# Fitting a nanobody to a mixed aromatic and polar surface

How do you cover a greasy surface without stranding the polar groups beside it? This site, on a cysteine-rich secretory protein family protein from Microbacterium sp. SA39, mixes aromatic rings with histidines, small polar residues and a few charges. A binder that displaces water here must offer something in return. All structures and outcomes below are computational predictions, not experimental measurements.

The target: MLAEVARAHSQDMADKAYFSHTSLDGRSPWDRLEAAGYSDGSGENIAAGQSTAQSVMSSWMNSAGHKANILNCDSTTMGVGIGHGGPHGIYWTQMFGRS

The starting nanobody: QVQLVESGGGVVQAGGSLRLSCAASGSSSIIEEMAWYRQAPGNVRRLVAAIDTADGAPNYEDSVRGRFTISRDNAENTVSLQMNSLKPEDTAIYYCNVWWFNLNTYKLRHSWGQGTQVTVSS

Numbering is sequential along each chain, with no antibody scheme. Every swap is in the binder, and each mutant is compared with the current lead, initially the starting design.

## 1. Positions 59 and 107

Does N59->K with K107->T improve complementarity? No, predicted binding worsens. N59 in CDR2 rests against target F19, while K107 in CDR3 lies along target W30 and S42, near the like-charged R98. Threonine removes that charge, but the mutant has no reliable placement, so neither swap can be judged separately.

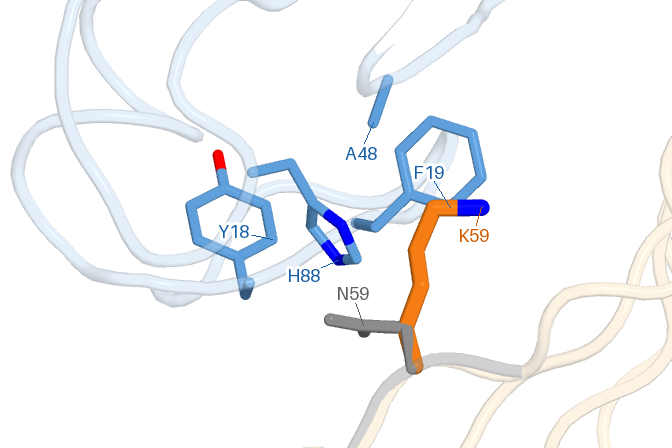
N59->K laid onto the earlier pose near target Y18, F19, A48 and H88, with the old side chain gray, the new one orange and target residues blue. The close-ups each come from a single predicted structure, whose polar contacts are dashed; the text counts only contacts that most of the models share.

## 2. Positions 30 and 53

Do I30->S and T53->S favour or disfavour binding? They are predicted to disfavour it. I30 in CDR1 covers target A64 and G65, and T53 in CDR2 hydrogen-bonds to target S63. No dependable complex emerges. Serine keeps a hydroxyl at 53, so lost nonpolar surface is a plausible cost.

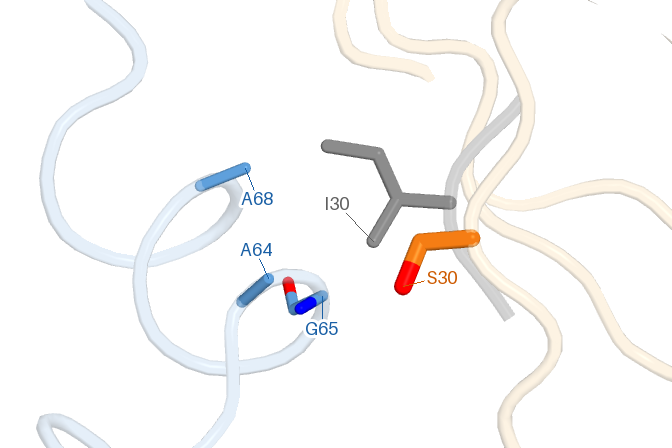
I30->S beside target A64, G65 and A68.

## 3. Positions 59 and 101

Does N59->Y with F101->I strengthen binding? No, predicted binding gets weaker. F101 in CDR3 lies against target A68, N69 and N72. Isoleucine gives up its flat ring, while tyrosine adds bulk beside target F19. Either could explain the uncertain placement.

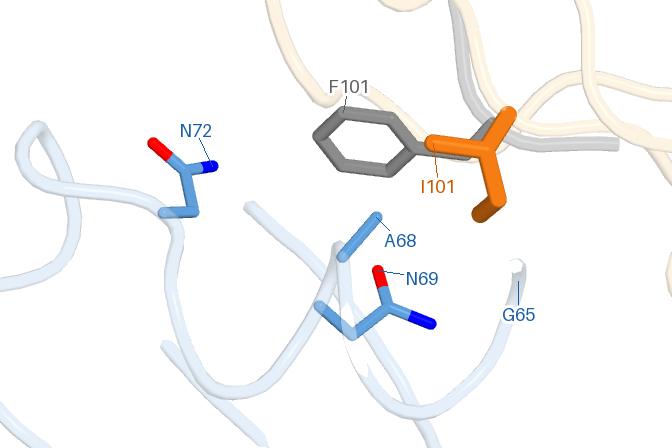
F101->I beside target G65, A68, N69 and N72.

## 4. Positions 59 and 108

Does N59->L with L108->V help, hurt or do neither? It hurts predicted binding. L108 in CDR3 touches target H21, W30, G43 and E44, and its backbone hydrogen-bonds to target W30 and S42. Valine shortens that side chain, and leucine removes the amide at 59. The mutant finds no convincing fit.

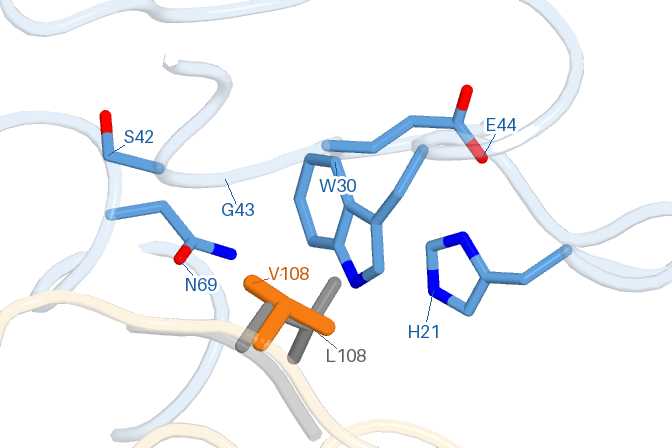
L108->V laid onto the earlier pose near target H21, W30, S42, G43, E44 and N69.

## 5. Positions 52 and 54

How do D52->M and A54->Y change affinity? They probably lower it, by prediction. In CDR2, D52 touches target F19 and hydrogen-bonds to target H66, while A54 nestles against target S59, W60 and H66. Methionine sacrifices the carboxylate and tyrosine may crowd its neighbours, though the binding geometry is too uncertain to confirm either cause.

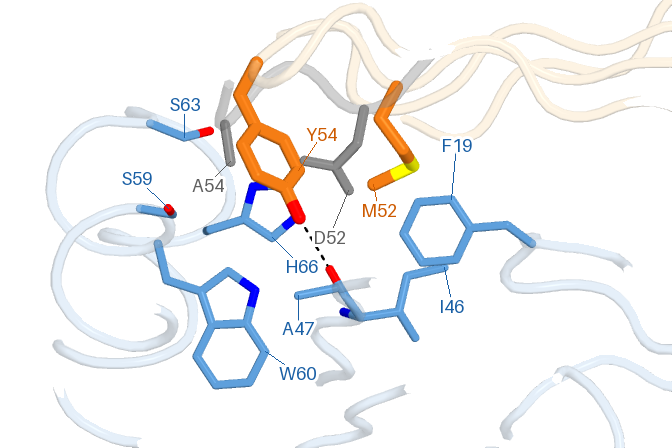
A54->Y and D52->M near target F19, I46, W60 and H66.

## 6. Positions 50 and 101

Does A50->Y with F101->I improve complementarity? No, modelled binding worsens. A50 in CDR2 only grazes target F19, and a larger ring there brings no credible complex. Isoleucine at 101 has now featured in two losses, which casts suspicion on it without isolating it.

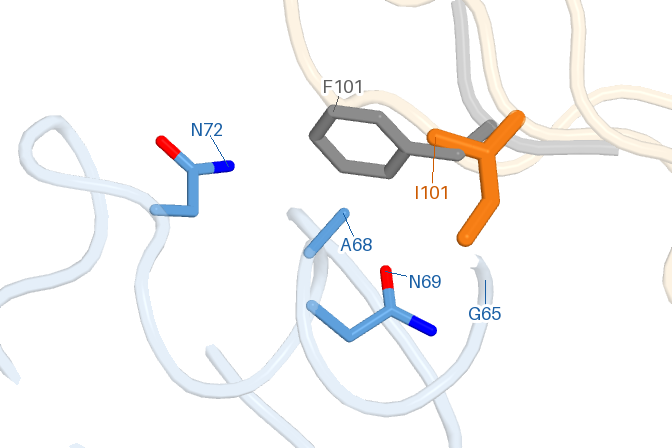
F101->I near target G65, A68, N69 and N72.

## 7. Position 108

Does L108->I alone favour or disfavour binding? It disfavours predicted binding. Leucine's snug fit against target W30 and G43 gives way to an unresolved placement. Isoleucine is the same size but, like valine, branches next to the backbone, which may disturb the backbone pairing with target S42.

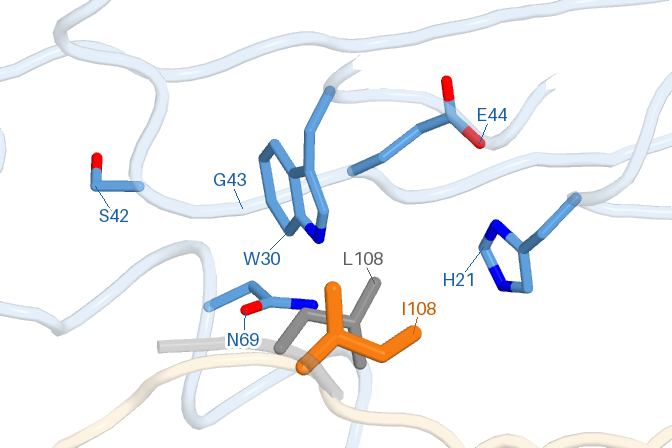
L108->I beside target H21, W30, S42, G43, E44 and N69.

## 8. Position 106

Does Y106->R strengthen binding? Yes, predicted binding strengthens. Y106 in CDR3 offers only a backbone hydrogen bond to target N72. Arginine keeps it and reaches target D74, forming a salt bridge that likely explains the gain. Binder N59 also picks up a hydrogen bond to the backbone of target F19. This mutant becomes the current lead.

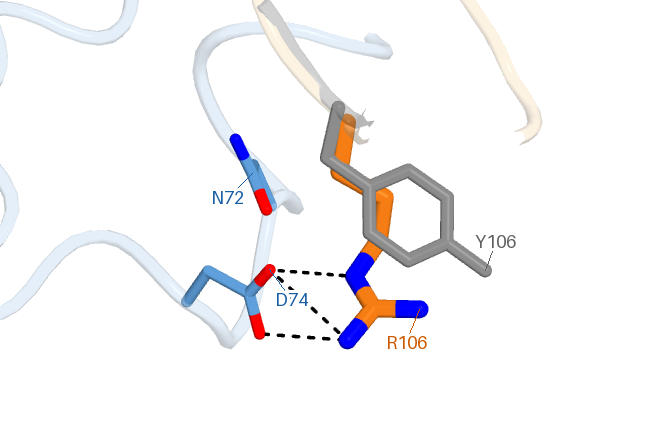
Y106->R beside target N72 and D74.

## 9. Position 101

Does F101->L help, hurt or do neither? It hurts predicted binding badly. The contact with target A68, N69 and N72 is replaced by no trustworthy arrangement. Leucine is still greasy, so hydrophobicity alone seems insufficient; the ring's broad face probably suits this stretch of target better.

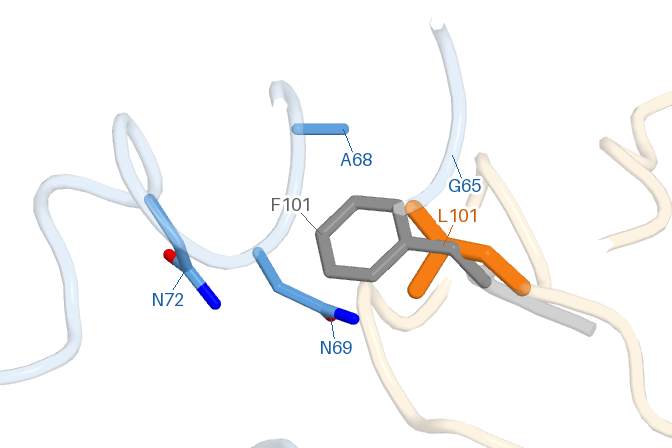
F101->L beside target G65, A68, N69 and N72.

## 10. Positions 101 and 107

How do F101->Q and K107->Y change affinity? Predicted affinity falls sharply. Glutamine removes the ring beside target A68 and N69, and tyrosine replaces the flexible chain along target W30. The mutant cannot be placed reliably. Losing F101 could suffice, so this says little about 107.

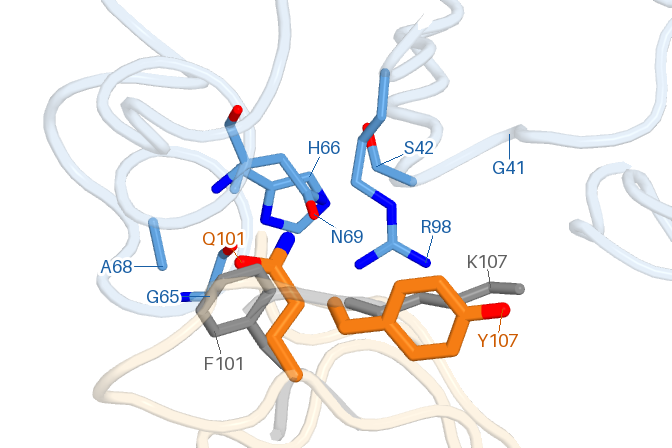
K107->Y and F101->Q laid onto the earlier pose near target S42, A68, N69 and R98.

## 11. Positions 52 and 106

Does D52->R with R106->K improve complementarity? No, predicted binding becomes far worse. Lysine could in principle still pair with target D74, whereas arginine reverses the charge facing target H66. That reversal looks the harsher change, but with no settled complex, blame remains shared.

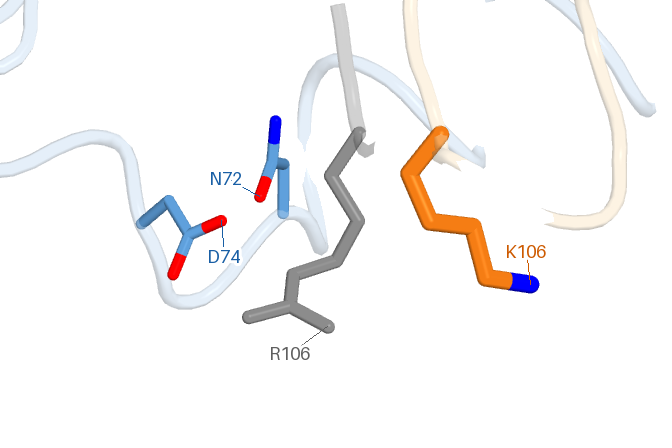
R106->K beside target N72 and D74.

## 12. Positions 30 and 53

Do I30->R and T53->S favour or disfavour binding? They strongly disfavour it in the prediction, and the placement becomes doubtful. T53 now only brushes target S63 and H66, while I30 still covers target A64 and G65. That small patch may suit a nonpolar partner, but both replacements tried for I30 so far come with T53->S.

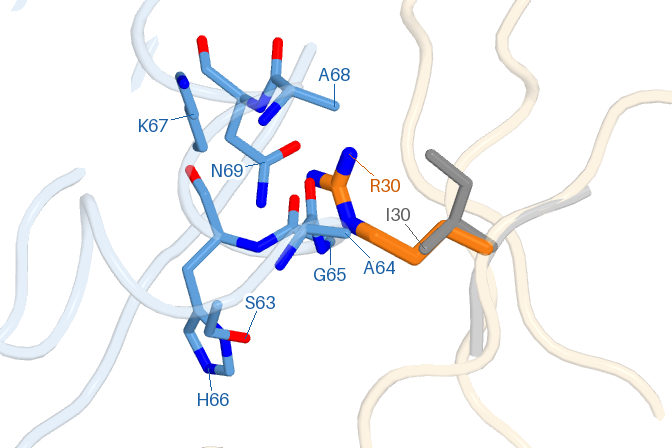
I30->R laid onto the earlier pose near target S63, A64, G65 and A68.

## 13. Positions 52 and 105

Does D52->E with T105->D strengthen binding? Yes, modelled binding strengthens. Glutamate keeps the hydrogen bond to target H66 and now lies against that residue instead of target F19. Position 105 in CDR3 only skims target D74 and R98, before and after. Binder E32 gains contact with target H21 and G65, while binder E33 loses its packing against target S20.

A longer acid may fit the histidine better, though neither swap is tested alone. Both enter the current lead.

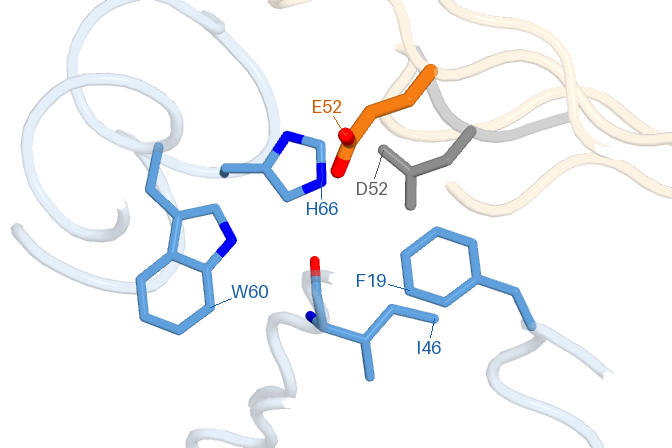
D52->E beside target F19, I46, W60 and H66.

## 14. Positions 106 and 107

Does R106->E with K107->E help, hurt or do neither? It hurts predicted binding greatly. Glutamate at 107 might attract target R98, but at 106 it trades the salt bridge with target D74 for likely repulsion. No stable placement emerges to show any compensation.

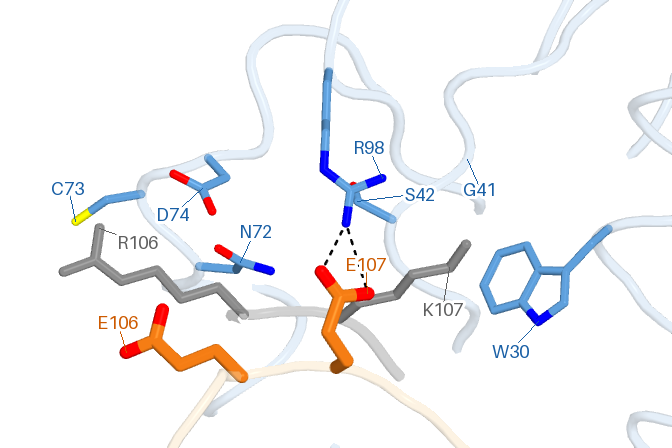
K107->E and R106->E near target W30, S42, D74 and R98.

## 15. Positions 101 and 106

How do F101->D and R106->L change affinity? Computed affinity drops steeply. Aspartate puts a charge where the ring covers target A68, and leucine cannot form a salt bridge with target D74. Two apparently useful features go together, and the resulting geometry is unreliable.

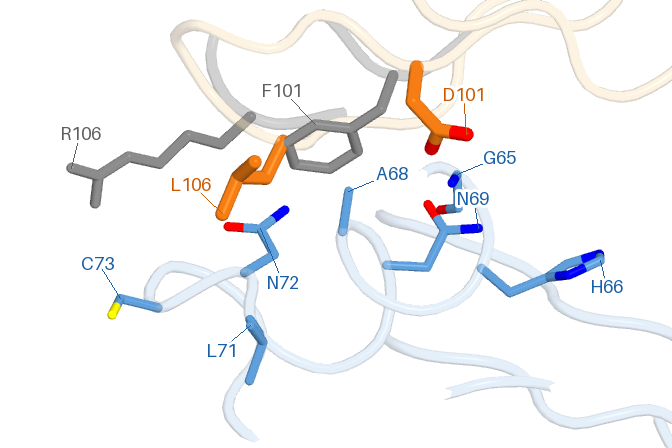
R106->L and F101->D near target A68, N69 and N72.

## 16. Positions 31 and 105

Does I31->F with D105->G improve complementarity? No, predicted binding worsens greatly, with no clear way of docking. I31 in CDR1 scarcely meets target G65, and D105 is similarly marginal near target D74 and R98. These contacts do not explain the loss; altered loop shape is one possibility.

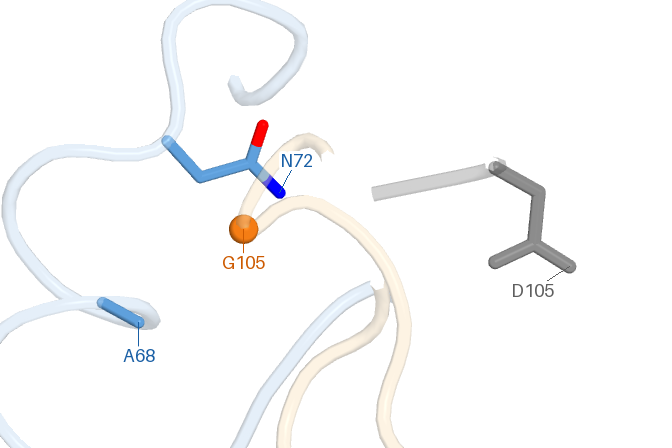
D105->G laid onto the earlier pose near target A68 and N72.

## 17. Positions 59 and 108

Do N59->S and L108->N favour or disfavour binding? They are predicted to favour it. Serine keeps the hydrogen bond to the backbone of target F19 while giving up packing there. Asparagine retains contact with target W30 and G43 and the backbone pairing with target S42, and adds hydrogen bonds to target N69 and the backbone of target E44. Its own backbone also bonds to target W30.

Asparagine branches where leucine does, unlike valine and isoleucine, so it may preserve the shape while satisfying polar neighbours. Elsewhere, binder E33, Y37 and L47 gain contacts with target S20, T22 and Y18 respectively, while binder E32 loses contact with target H21 and H66. The swaps share the credit and both enter the current lead.

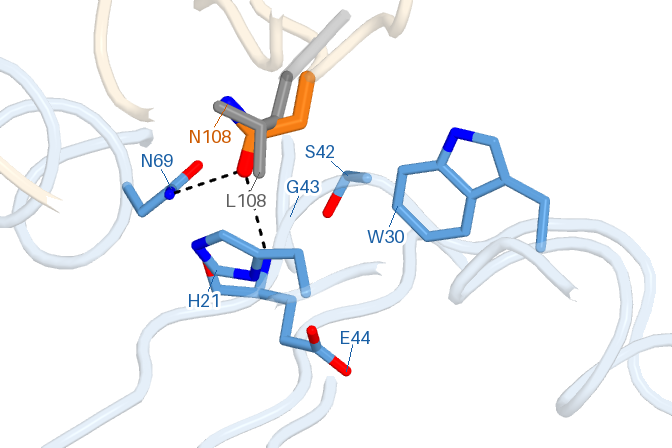
L108->N beside target H21, W30, S42, G43, E44 and N69.

## 18. Positions 30 and 33

Does I30->T with E33->D strengthen binding? No, predicted binding gets much weaker. Threonine loses the touch on target A64. In CDR1, aspartate at 33 still holds target H21 but loses glutamate's hydrogen bond and packing with target S20, presumably for lack of reach. Binder Y37 and L47 also let go of target S20, and binder E52 loses a hydrogen bond to target H21.

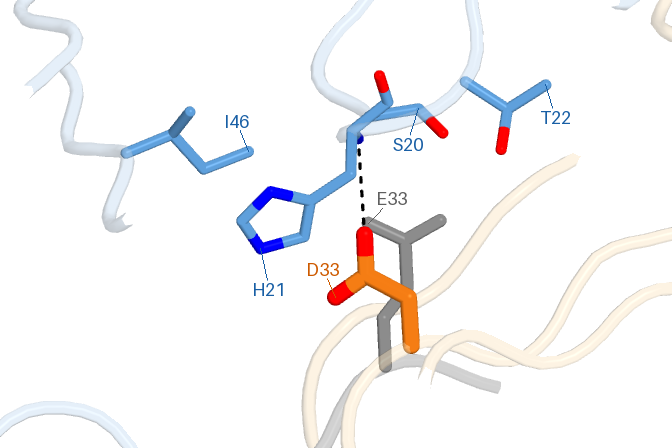
E33->D beside target S20, H21, T22 and I46.

## 19. Positions 105 and 106

Does D105->E with R106->E help, hurt or do neither? It hurts predicted binding. The backbone hydrogen bonds these positions make to target R98 and N72 survive. However, E106 loses arginine's side-chain bond to target N72 and faces target D74 with a like charge, the likeliest cause. Binder I30 gains contact with target G65, but binder Y37 and L47 lose target S20, and binder N97 loses its bond to target T22.

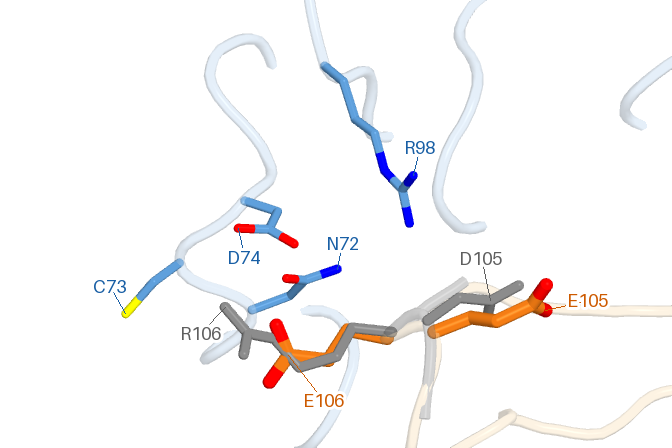
R106->E and D105->E near target N72, C73, D74 and R98.

## What does this target want?

The best design is mutant 17, carrying D52->E, N59->S, T105->D, Y106->R and L108->N. Its predicted binding is far better than the start's, although the modelled interface is only moderately confident.

Its sequence: QVQLVESGGGVVQAGGSLRLSCAASGSSSIIEEMAWYRQAPGNVRRLVAAIETADGAPSYEDSVRGRFTISRDNAENTVSLQMNSLKPEDTAIYYCNVWWFNLNDRKNRHSWGQGTQVTVSS

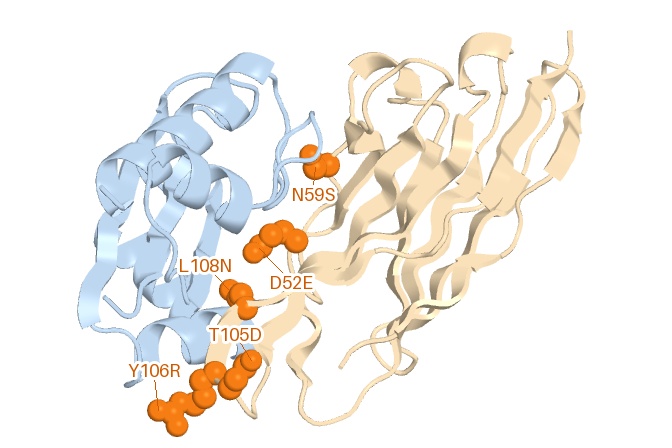
The whole final complex, with the target pale blue, the binder pale orange and side chains that differ from the start as orange spheres.

In CDR3, the predictions favour an aromatic ring at 101 against target A68 and N69, and arginine at 106 opposite target D74. These have the clearest support from single swaps. They also favour asparagine at 108, with its backbone paired to target S42 and its amide among polar partners. Binder W99 and K107 cover target W30, though W99 is never varied and K107 never alone.

Across the rest of the site, paired swaps point to glutamate at 33 for target S20 and H21, glutamate at 52 for target H21 and H66, a small polar residue at 59 for the backbone of target F19, and isoleucine at 30 for target A64. Framework Y37 and L47 add untested support along the target loop from Y18 to L24.

The predictions argue against removing the ring at 101, placing an acid at 106 or branching next to the backbone at 108. More tentatively, they discourage shortening E33, dropping the acid at 52 or adding bulky rings at 31, 50 and 54.